Recognition of a phosphohistidine phosphatase by a nanobody

A helical surface that mixes small hydrocarbon side chains with charged ones poses two chemical problems at once. A partner must fit the nonpolar patches closely enough to displace water, and it must accommodate the acids and bases around them. The site studied here, on a phosphohistidine phosphatase from Thalassobaculum, was of this kind. All structures and binding effects described were computed, and none was measured.

Target sequence: MITLHLMRHAKSDWDGGEADHDRPLAPRGERAAAAMAVYCRQQGIAPDFVLCSSARRTRDTLEILRAGLPEGVPVETTRDIYMASAAQLVARLKSIPVRARVALVIGHNPGMEDAVGLLTGAGVGVKFPTCALATLEAASGWAALAPKGADLRRFITPKDLV

Starting nanobody sequence: QVQLVESGGGLVQAGGSLRLSCAASGSIFIIIAKGWYRQAPGKQRELVAVIRFLGSKYYADSVEGRSTISSDNAKNTVYLQLSSLKPEDTAVYYCNAEAVPLSPKVRLEDYWGQGTQVTVSS

Structure prediction before any mutation:
Amino acid sequence: MITLHLMRHAKSDWDGGEADHDRPLAPRGERAAAAMAVYCRQQGIAPDFVLCSSARRTRDTLEILRAGLPEGVPVETTRDIYMASAAQLVARLKSIPVRARVALVIGHNPGMEDAVGLLTGAGVGVKFPTCALATLEAASGWAALAPKGADLRRFITPKDLV
Amino acid sequence: QVQLVESGGGLVQAGGSLRLSCAASGSIFIIIAKGWYRQAPGKQRELVAVIRFLGSKYYADSVEGRSTISSDNAKNTVYLQLSSLKPEDTAVYYCNAEAVPLSPKVRLEDYWGQGTQVTVSS
């Protein structure tokens, strides 16, 4: 049994002239990430492994989110999931360490939304906004993740928390 | 509840410096932005400086180059160093924090201190 939390990064700022990879969070995105950090702590969302896209907006989201996560959780930051397709994302998820039981992945759309659809067969059925969290459970290990091999257990957005 | 307490105000001669402090206390989960506003007699309250959780800073034009905002996360404290003070800097300085308190519901709210008087004599 493994648990996969998929989070889309918080809202980023388009006005600064930075390259896409280096765009910072907007203040509204920072507030949304803070709300999700509180949610994670209150609901006991306790990953033992974090996979974070190398983009600034995903790393910034994680930095705020840490206030609600277990201290000292291992983090891997990788370009492999920067703007990844669902197929690329799922392929990378198969390499999550076998010892990890609960992973949090912070990445980008449309890959995040599409990966939930691929892994659950049904998806979330609605828009996947910035900073939303989907929780999936699979009886398999990471290497055996497959289409329709996971169940959607939770989908929560910052708007649901206010 | 979240409380903000300013200190460091007072009377100073033009050209002098002051360091304002604001300590946040209470049941706080996270402070995502904190900073300083001021209000001179007969004027509207104006932003002076803000520092965000991720470290970005903003200064009003009137104090840019003469002010430094910093924070001490271990003490939940934000500082404003003002130098080259002018009589027009005379105002009540208010601490502001955008924060989430520890509570059953997620509520991101603005909190304000009671203010500290800064008076710059010529």
């Amino acid at each position: 049994m493994i648990t996969l939390h998929l989070m889309r990064h918080a809202k980023s700022d388009w006005d600064g002239g930075e390259a896409d990879h280096d765009r910072p969070l907007a203040p509204r995105g920072e507030r949304a990430a803070a709300a999700m950090a509180v949610y994670c702590r209150q609901q006991g969302i306790a990953p033992d492994f974090v996979l974070c896209s190398s983009a600034r907006r995903t790393r910034d989201t994680l930095e705020i989110l840490r206030a609600g996560l277990p201290e000292g959780v291992p983090v891997e930051t990788t370009r492999d999931i920067y703007m990844a397709s669902a197929a690329q994302l799922v392929a990378r998820l198969k390499s999550i360490p076998v010892r990890a039981r609960v992973a949090l992945v912070i990445g980008h759309n449309p890959g995040m939304e599409d990966a939930v659809g691929l892994l659950t067969g049904a998806g979330v059925g609605v828009k996947f906004p910035t900073c939303a969290l989907a929780t999936l459970e699979a009886a398999s290990g990471w290497a055996a993740l497959a289409p329709k091999g996971a169940d959607l257990r939770r989908f929560i957005t910052p708007k649901d928390l206010v | 509840q979240v409380q903000l307490v300013e200190s460091g105000g007072g009377l100073v001669q033009a050209g002098g410096s002051l360091r304002l402090s604001c300590a946040a206390s209470g049941s706080i989960f996270i402070i995502i932005a904190k900073g300083w506003y001021r209000q001179a007699p007969g004027k509207q309250r104006e932003l002076v400086a803000v520092i965000r959780f991720l470290g970005s800073k903003y200064y009003a034009d009137s104090v840019e180059g003469r002010s430094t905002i910093s924070s001490d996360n271990a003490k939940n404290t934000v500082y404003l160093q003002l130098s080259s003070l002018k009589p027009e800097d005379t105002a009540v300085y208010y601490c502001n924090a955008e924060a989430v308190p520890l509570s059953p519901k997620v509520r991101l709210e603005d909190y304000w201190g009671q203010g500290t008087q800064v008076t710059v004599s010529s």

Numbering ran sequentially along each chain, without an antibody scheme. In the starting model, the nanobody's CDR1 placed F29 against target A37, V38, R41 and A67. CDR2 set F53 and L54 against target E63 and I64, and paired R52 with target E30. CDR3 paired E98 with target R31 and also covered target V38. Every mutation was in the nanobody, and each mutant was made from and compared with the best design so far, called the reference.

The L102D mutant ranked higher than the starting design and became the reference. In CDR3, leucine had only grazed target R41, whereas aspartate formed a salt bridge with it. The added charge pair probably outweighed the loss of packing between nanobody E98 and target R31.

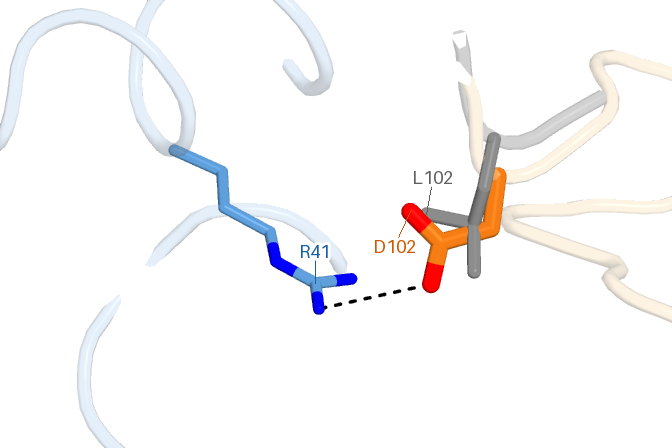
L102D beside target R41, with the old side chain in gray, the new one in orange and target residues in blue. These views use one predicted model apiece and draw its polar contacts as dashes; a bond that most other predictions lack is treated as absent in the text.

Combining R52K, L54Y, D102Y and L108I gave a large predicted loss. No reliable bound arrangement emerged. The mutations altered the partners of target E30 and R41 and two packing residues together, so no single one could be blamed.

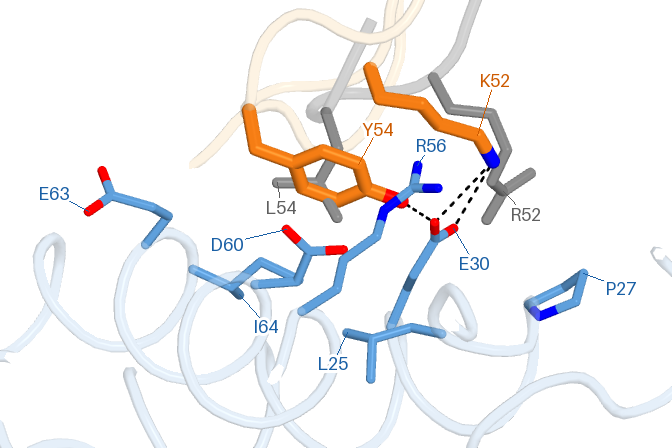
L54Y and R52K with target residues including P27, E30, D60, E63 and I64.

The mutant carrying F29K, I30F, I32L and F53Y ranked far lower. It too could not be placed on the target with confidence. Putting lysine where phenylalanine had covered a largely nonpolar patch was a plausible cause, though it was not tested alone.

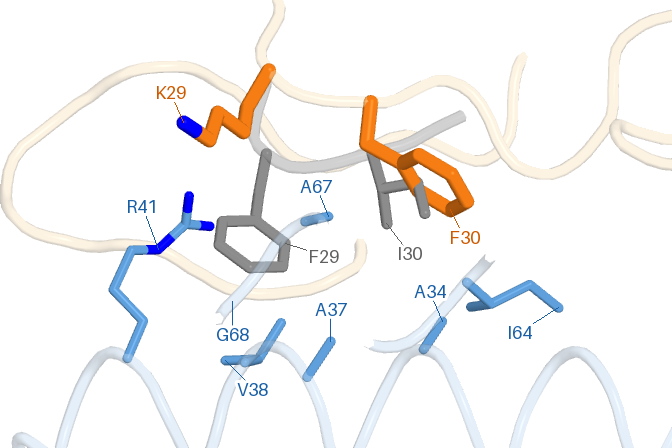
F29K and I30F with target A34, A37, V38, R41, I64, A67 and G68.

I30L left computed binding essentially unchanged and was not kept. This CDR1 residue exchanged contact with target A67 for contact with A34, apparently an even trade between alanines.

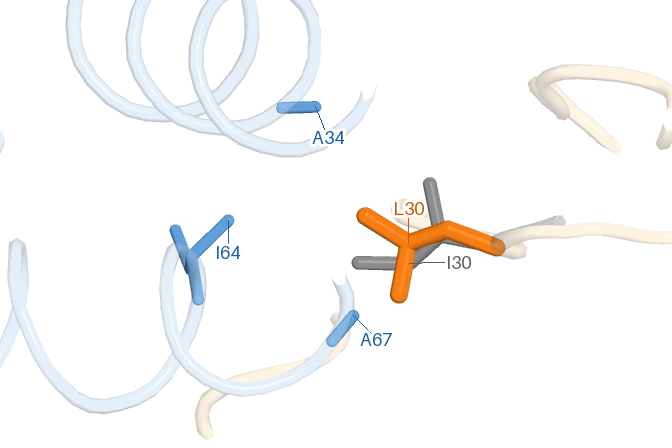
I30L with target A34, I64 and A67.

With V106I, computed binding went up sharply. Valine in CDR3 had rested on target V38, while isoleucine also reached A35, Y39, Q42 and L161, and nanobody E98 regained its packing on target R31. One extra methylene group seemed to fill available space, and this mutant became the reference.

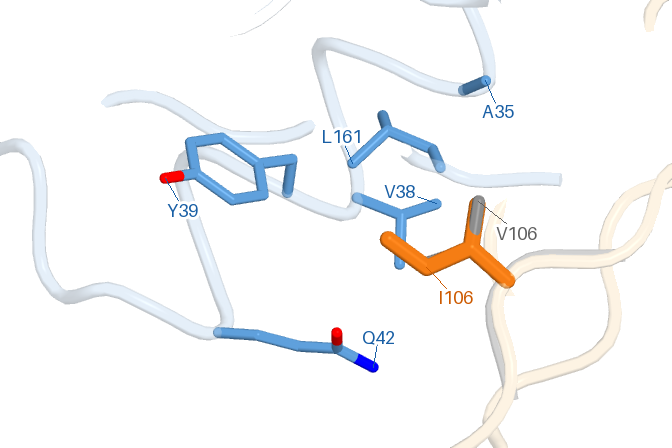
V106I with target A35, V38, Y39, Q42 and L161.

F29N, S103D, P104I and L108W together were expected to reduce affinity greatly. Asparagine 29 hydrogen-bonded to target R41 and touched V38, but gave up the ring's packing on A37, R41, A67 and G68. In CDR3, position 104 lost its backbone hydrogen bond to target Q42, while position 103 kept its own and tryptophan 108 still lay on target R31. The shrunken nonpolar contact was a likely contributor among several.

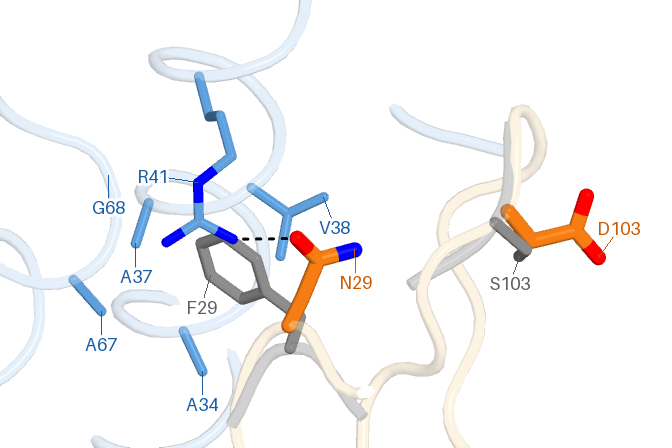
F29N and S103D with target A34, A37, V38, R41, A67 and G68.

The pair I32L and L108F was superior by the score and was carried forward. Leucine 32 in CDR1 kept the contact with target R31 and added A34, while phenylalanine 108 in CDR3 took over the packing on R31. An aromatic face can suit arginine's flat, charged end. The gain belonged to the pair, and came despite nanobody V100 leaving target V38 and I106 leaving target Y39 and Q42.

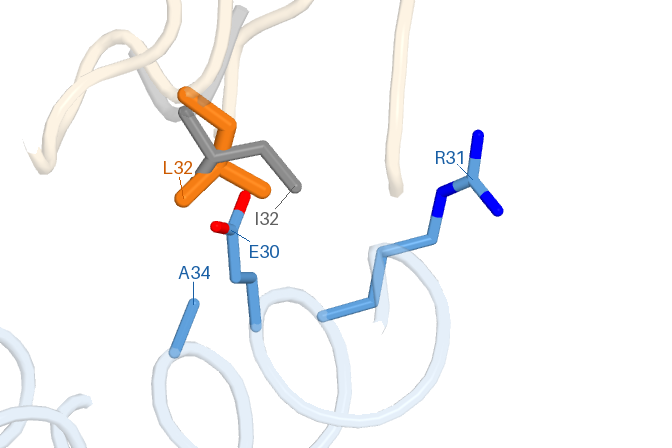
I32L with target E30, R31 and A34.

A33V, F53Y, S56R and A99V jointly brought a predicted gain, and all four entered the reference. In CDR2, arginine 56 formed a salt bridge with target D13, where serine had made no lasting contact. Tyrosine 53 lay on target E63 and I64 as phenylalanine had, and neither valine steadily touched the target. The bridge was the most visible explanation, but its share was not isolated.

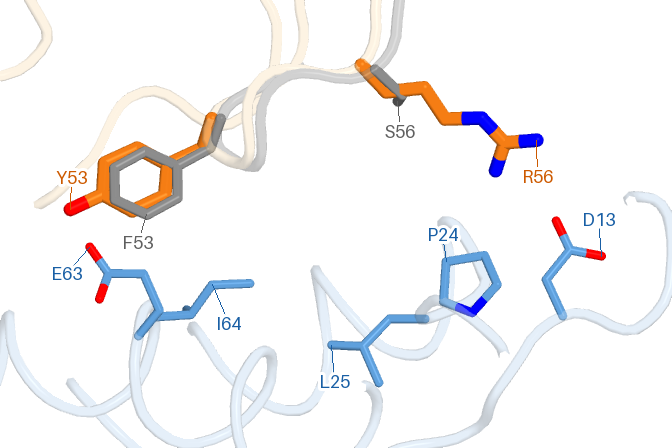
F53Y and S56R with target D13, P24, L25, E63 and I64.

L54R was far inferior by the score. Leucine had nestled among target E30, D60, E63 and I64. Arginine made a salt bridge with D60, but lost E30 and I64 and came near the like charge of target R59, while nanobody Y53 slipped off target E63. Although ringed by acids, this spot apparently rewarded nonpolar fit more than an opposite charge.

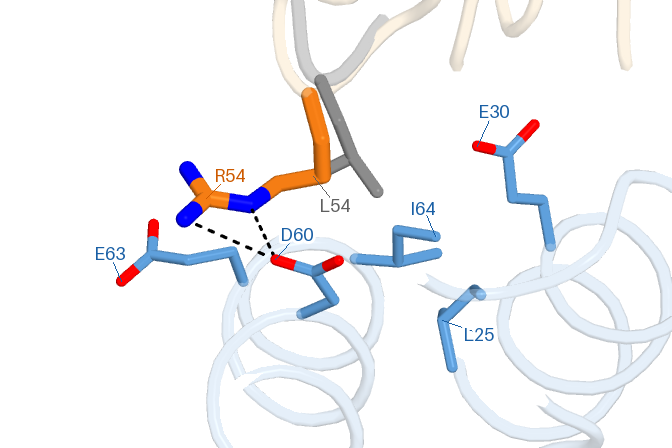
L54R with target L25, E30, D60, E63 and I64.

Computed binding went down with Y53W. Tyrosine had packed against target E63 and I64, which tryptophan only brushed. The larger ring probably could not settle in the same place.

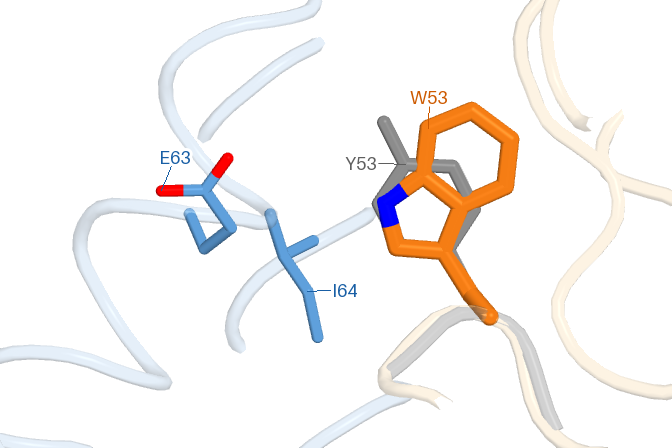
Y53W with target E63 and I64.

F108D produced a large predicted loss. Aspartate still touched target R31 but formed no salt bridge with it, and renewed contact between nanobody I106 and target Y39 did not compensate. The acid may have paid for shedding water without gaining a charge partner or replacing the ring's broad surface.

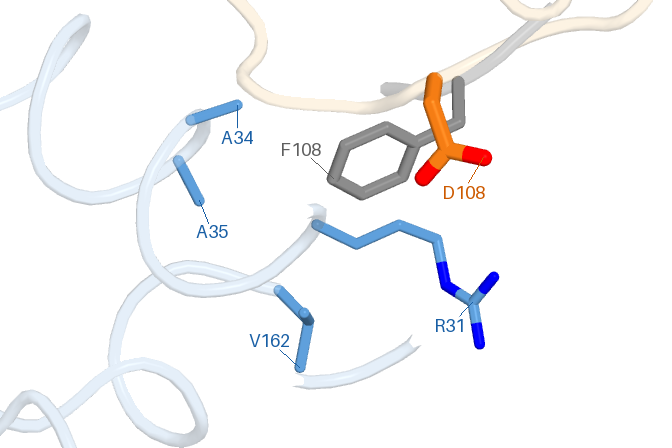
F108D with target R31, A34, A35 and V162.

The mutant with L32I and S103F ranked lower. Isoleucine 32 held target R31 but lost A34, which nanobody F108 now touched. Position 103 gained a hydrogen bond to target Q42, though only through its backbone. The altered branching at position 32 may have mattered, but the two effects were not separated.

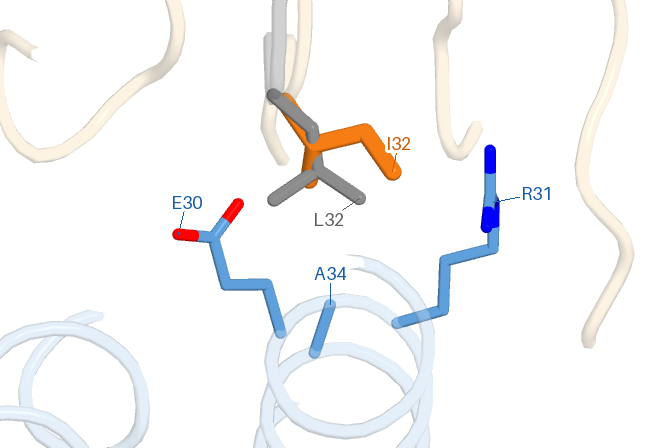
L32I with target E30, R31 and A34.

With L54S, R56E, P104V and F108W, computed binding fell steeply. Serine 54 retained only faint contact with target E30 and D60. Glutamate 56 gave up target D13 and paired instead with the target's own R56. Valine 104 preserved the backbone bond to target Q42, and tryptophan 108 added target V162 to R31. Lost leucine packing was a reasonable suspect, consistent with L54R.

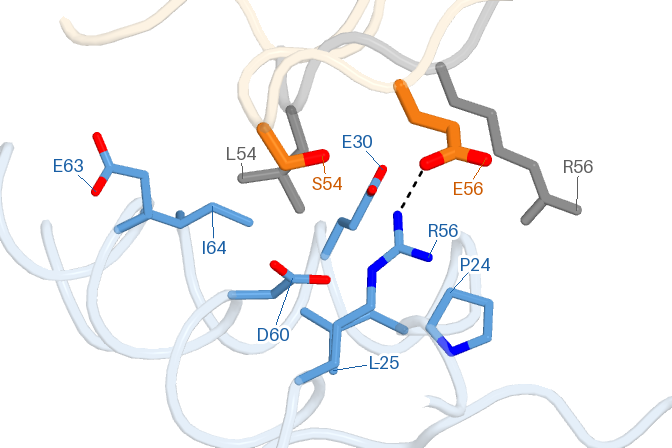
L54S and R56E with target P24, L25, E30, R56, D60, E63 and I64.

L32V was expected to reduce affinity. Leucine had packed on target R31 and A34, whereas valine merely skimmed E30 and A34. Nanobody F108 picked up target A34, but Y53 lost target E63. Like isoleucine, valine branches next to the backbone, which suggested that leucine's more distant branch fitted better.

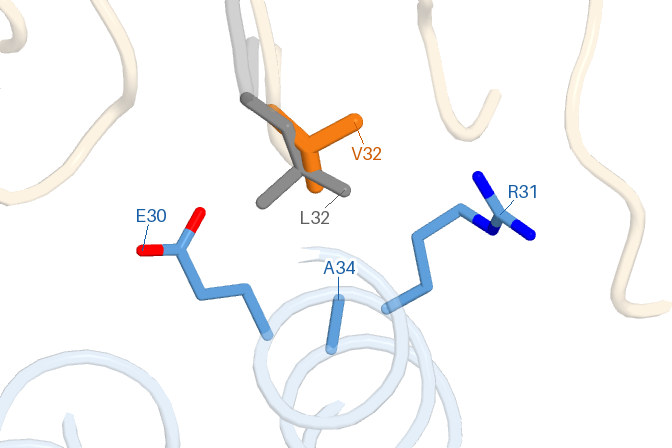
L32V with target E30, R31 and A34.

F108S was inferior by the score. Serine scarcely reached target R31, on which the ring had rested. Together with the larger loss for aspartate, this suggested that the position needed nonpolar bulk and tolerated a small neutral group better than an acid.

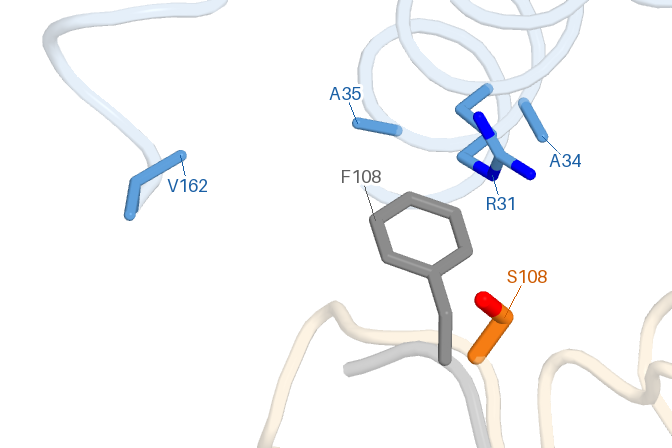
F108S with target R31, A34, A35 and V162.

The I106G mutant ranked much lower. In the reference, isoleucine lay against target A35, V38, L161 and V162, and glycine left only a trace of contact with V38. Removing the side chain probably opened a gap and loosened the loop, mirroring the gain from valine to isoleucine.

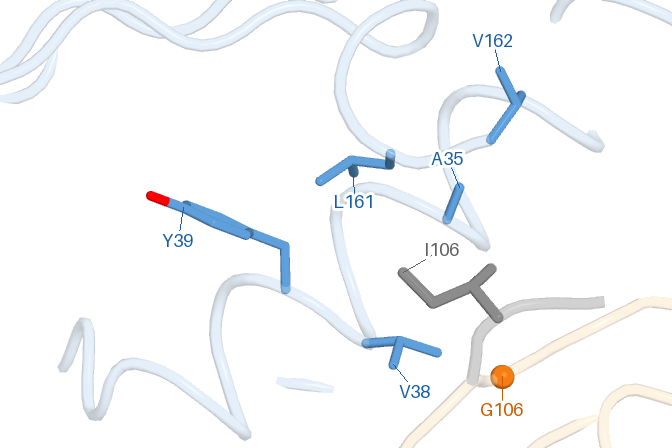
I106G with target A35, V38, Y39, L161 and V162.

I30L, made in the current reference, ranked about level with it and was not kept. Light contacts with target A34, I64 and A67 became firmer packing on A34 alone. Nanobody L32 gained target E30 while Y53 lost target E63, and the shifts seemed to cancel.

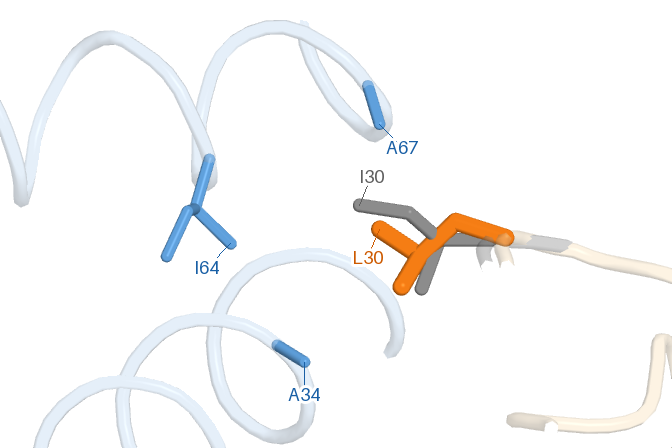
I30L with target A34, I64 and A67.

The best design overall carried I32L, A33V, F53Y, S56R, A99V, L102D, V106I and L108F. It ranked far higher than the start, and its interface was predicted with confidence.

Final nanobody sequence: QVQLVESGGGLVQAGGSLRLSCAASGSIFIILVKGWYRQAPGKQRELVAVIRYLGRKYYADSVEGRSTISSDNAKNTVYLQLSSLKPEDTAVYYCNAEVVPDSPKIRFEDYWGQGTQVTVSS

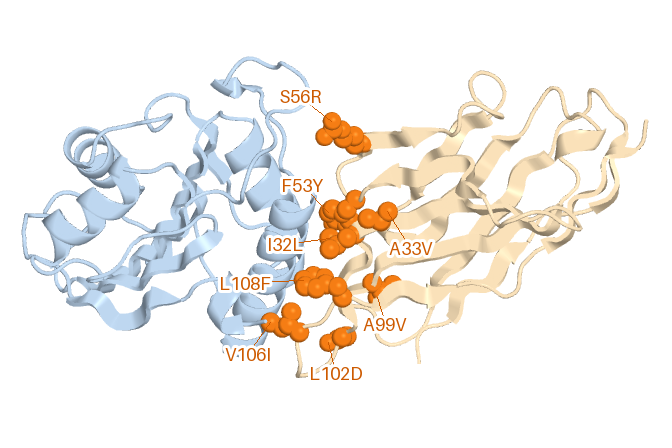
The final complex, with the target in pale blue, the nanobody in pale orange and side chains that differ from the start as orange spheres.

The predictions favored well-fitted nonpolar side chains at the heart of this interface: isoleucine at nanobody position 106 against target A35, V38, L161 and V162, leucine at 54 against I64 and its acidic neighbors, and leucine at 32 against R31 and A34. They also favored rings, with phenylalanine at 108 on target R31, tyrosine or phenylalanine at 53 on E63 and I64, and phenylalanine at 29 on the patch around V38, although position 29 was never varied alone.

Around this packing, the preferred design paired nanobody D102 with target R41, R56 with target D13, R52 with target E30 and E98 with target R31, of which only the first was tested in isolation. Position 30 accepted either isoleucine or leucine. The predictions argued against shrinking positions 32, 106 or 108, placing tryptophan at 53, or trading the packing at 54 or 108 for a charge, even where an opposite charge lay close by.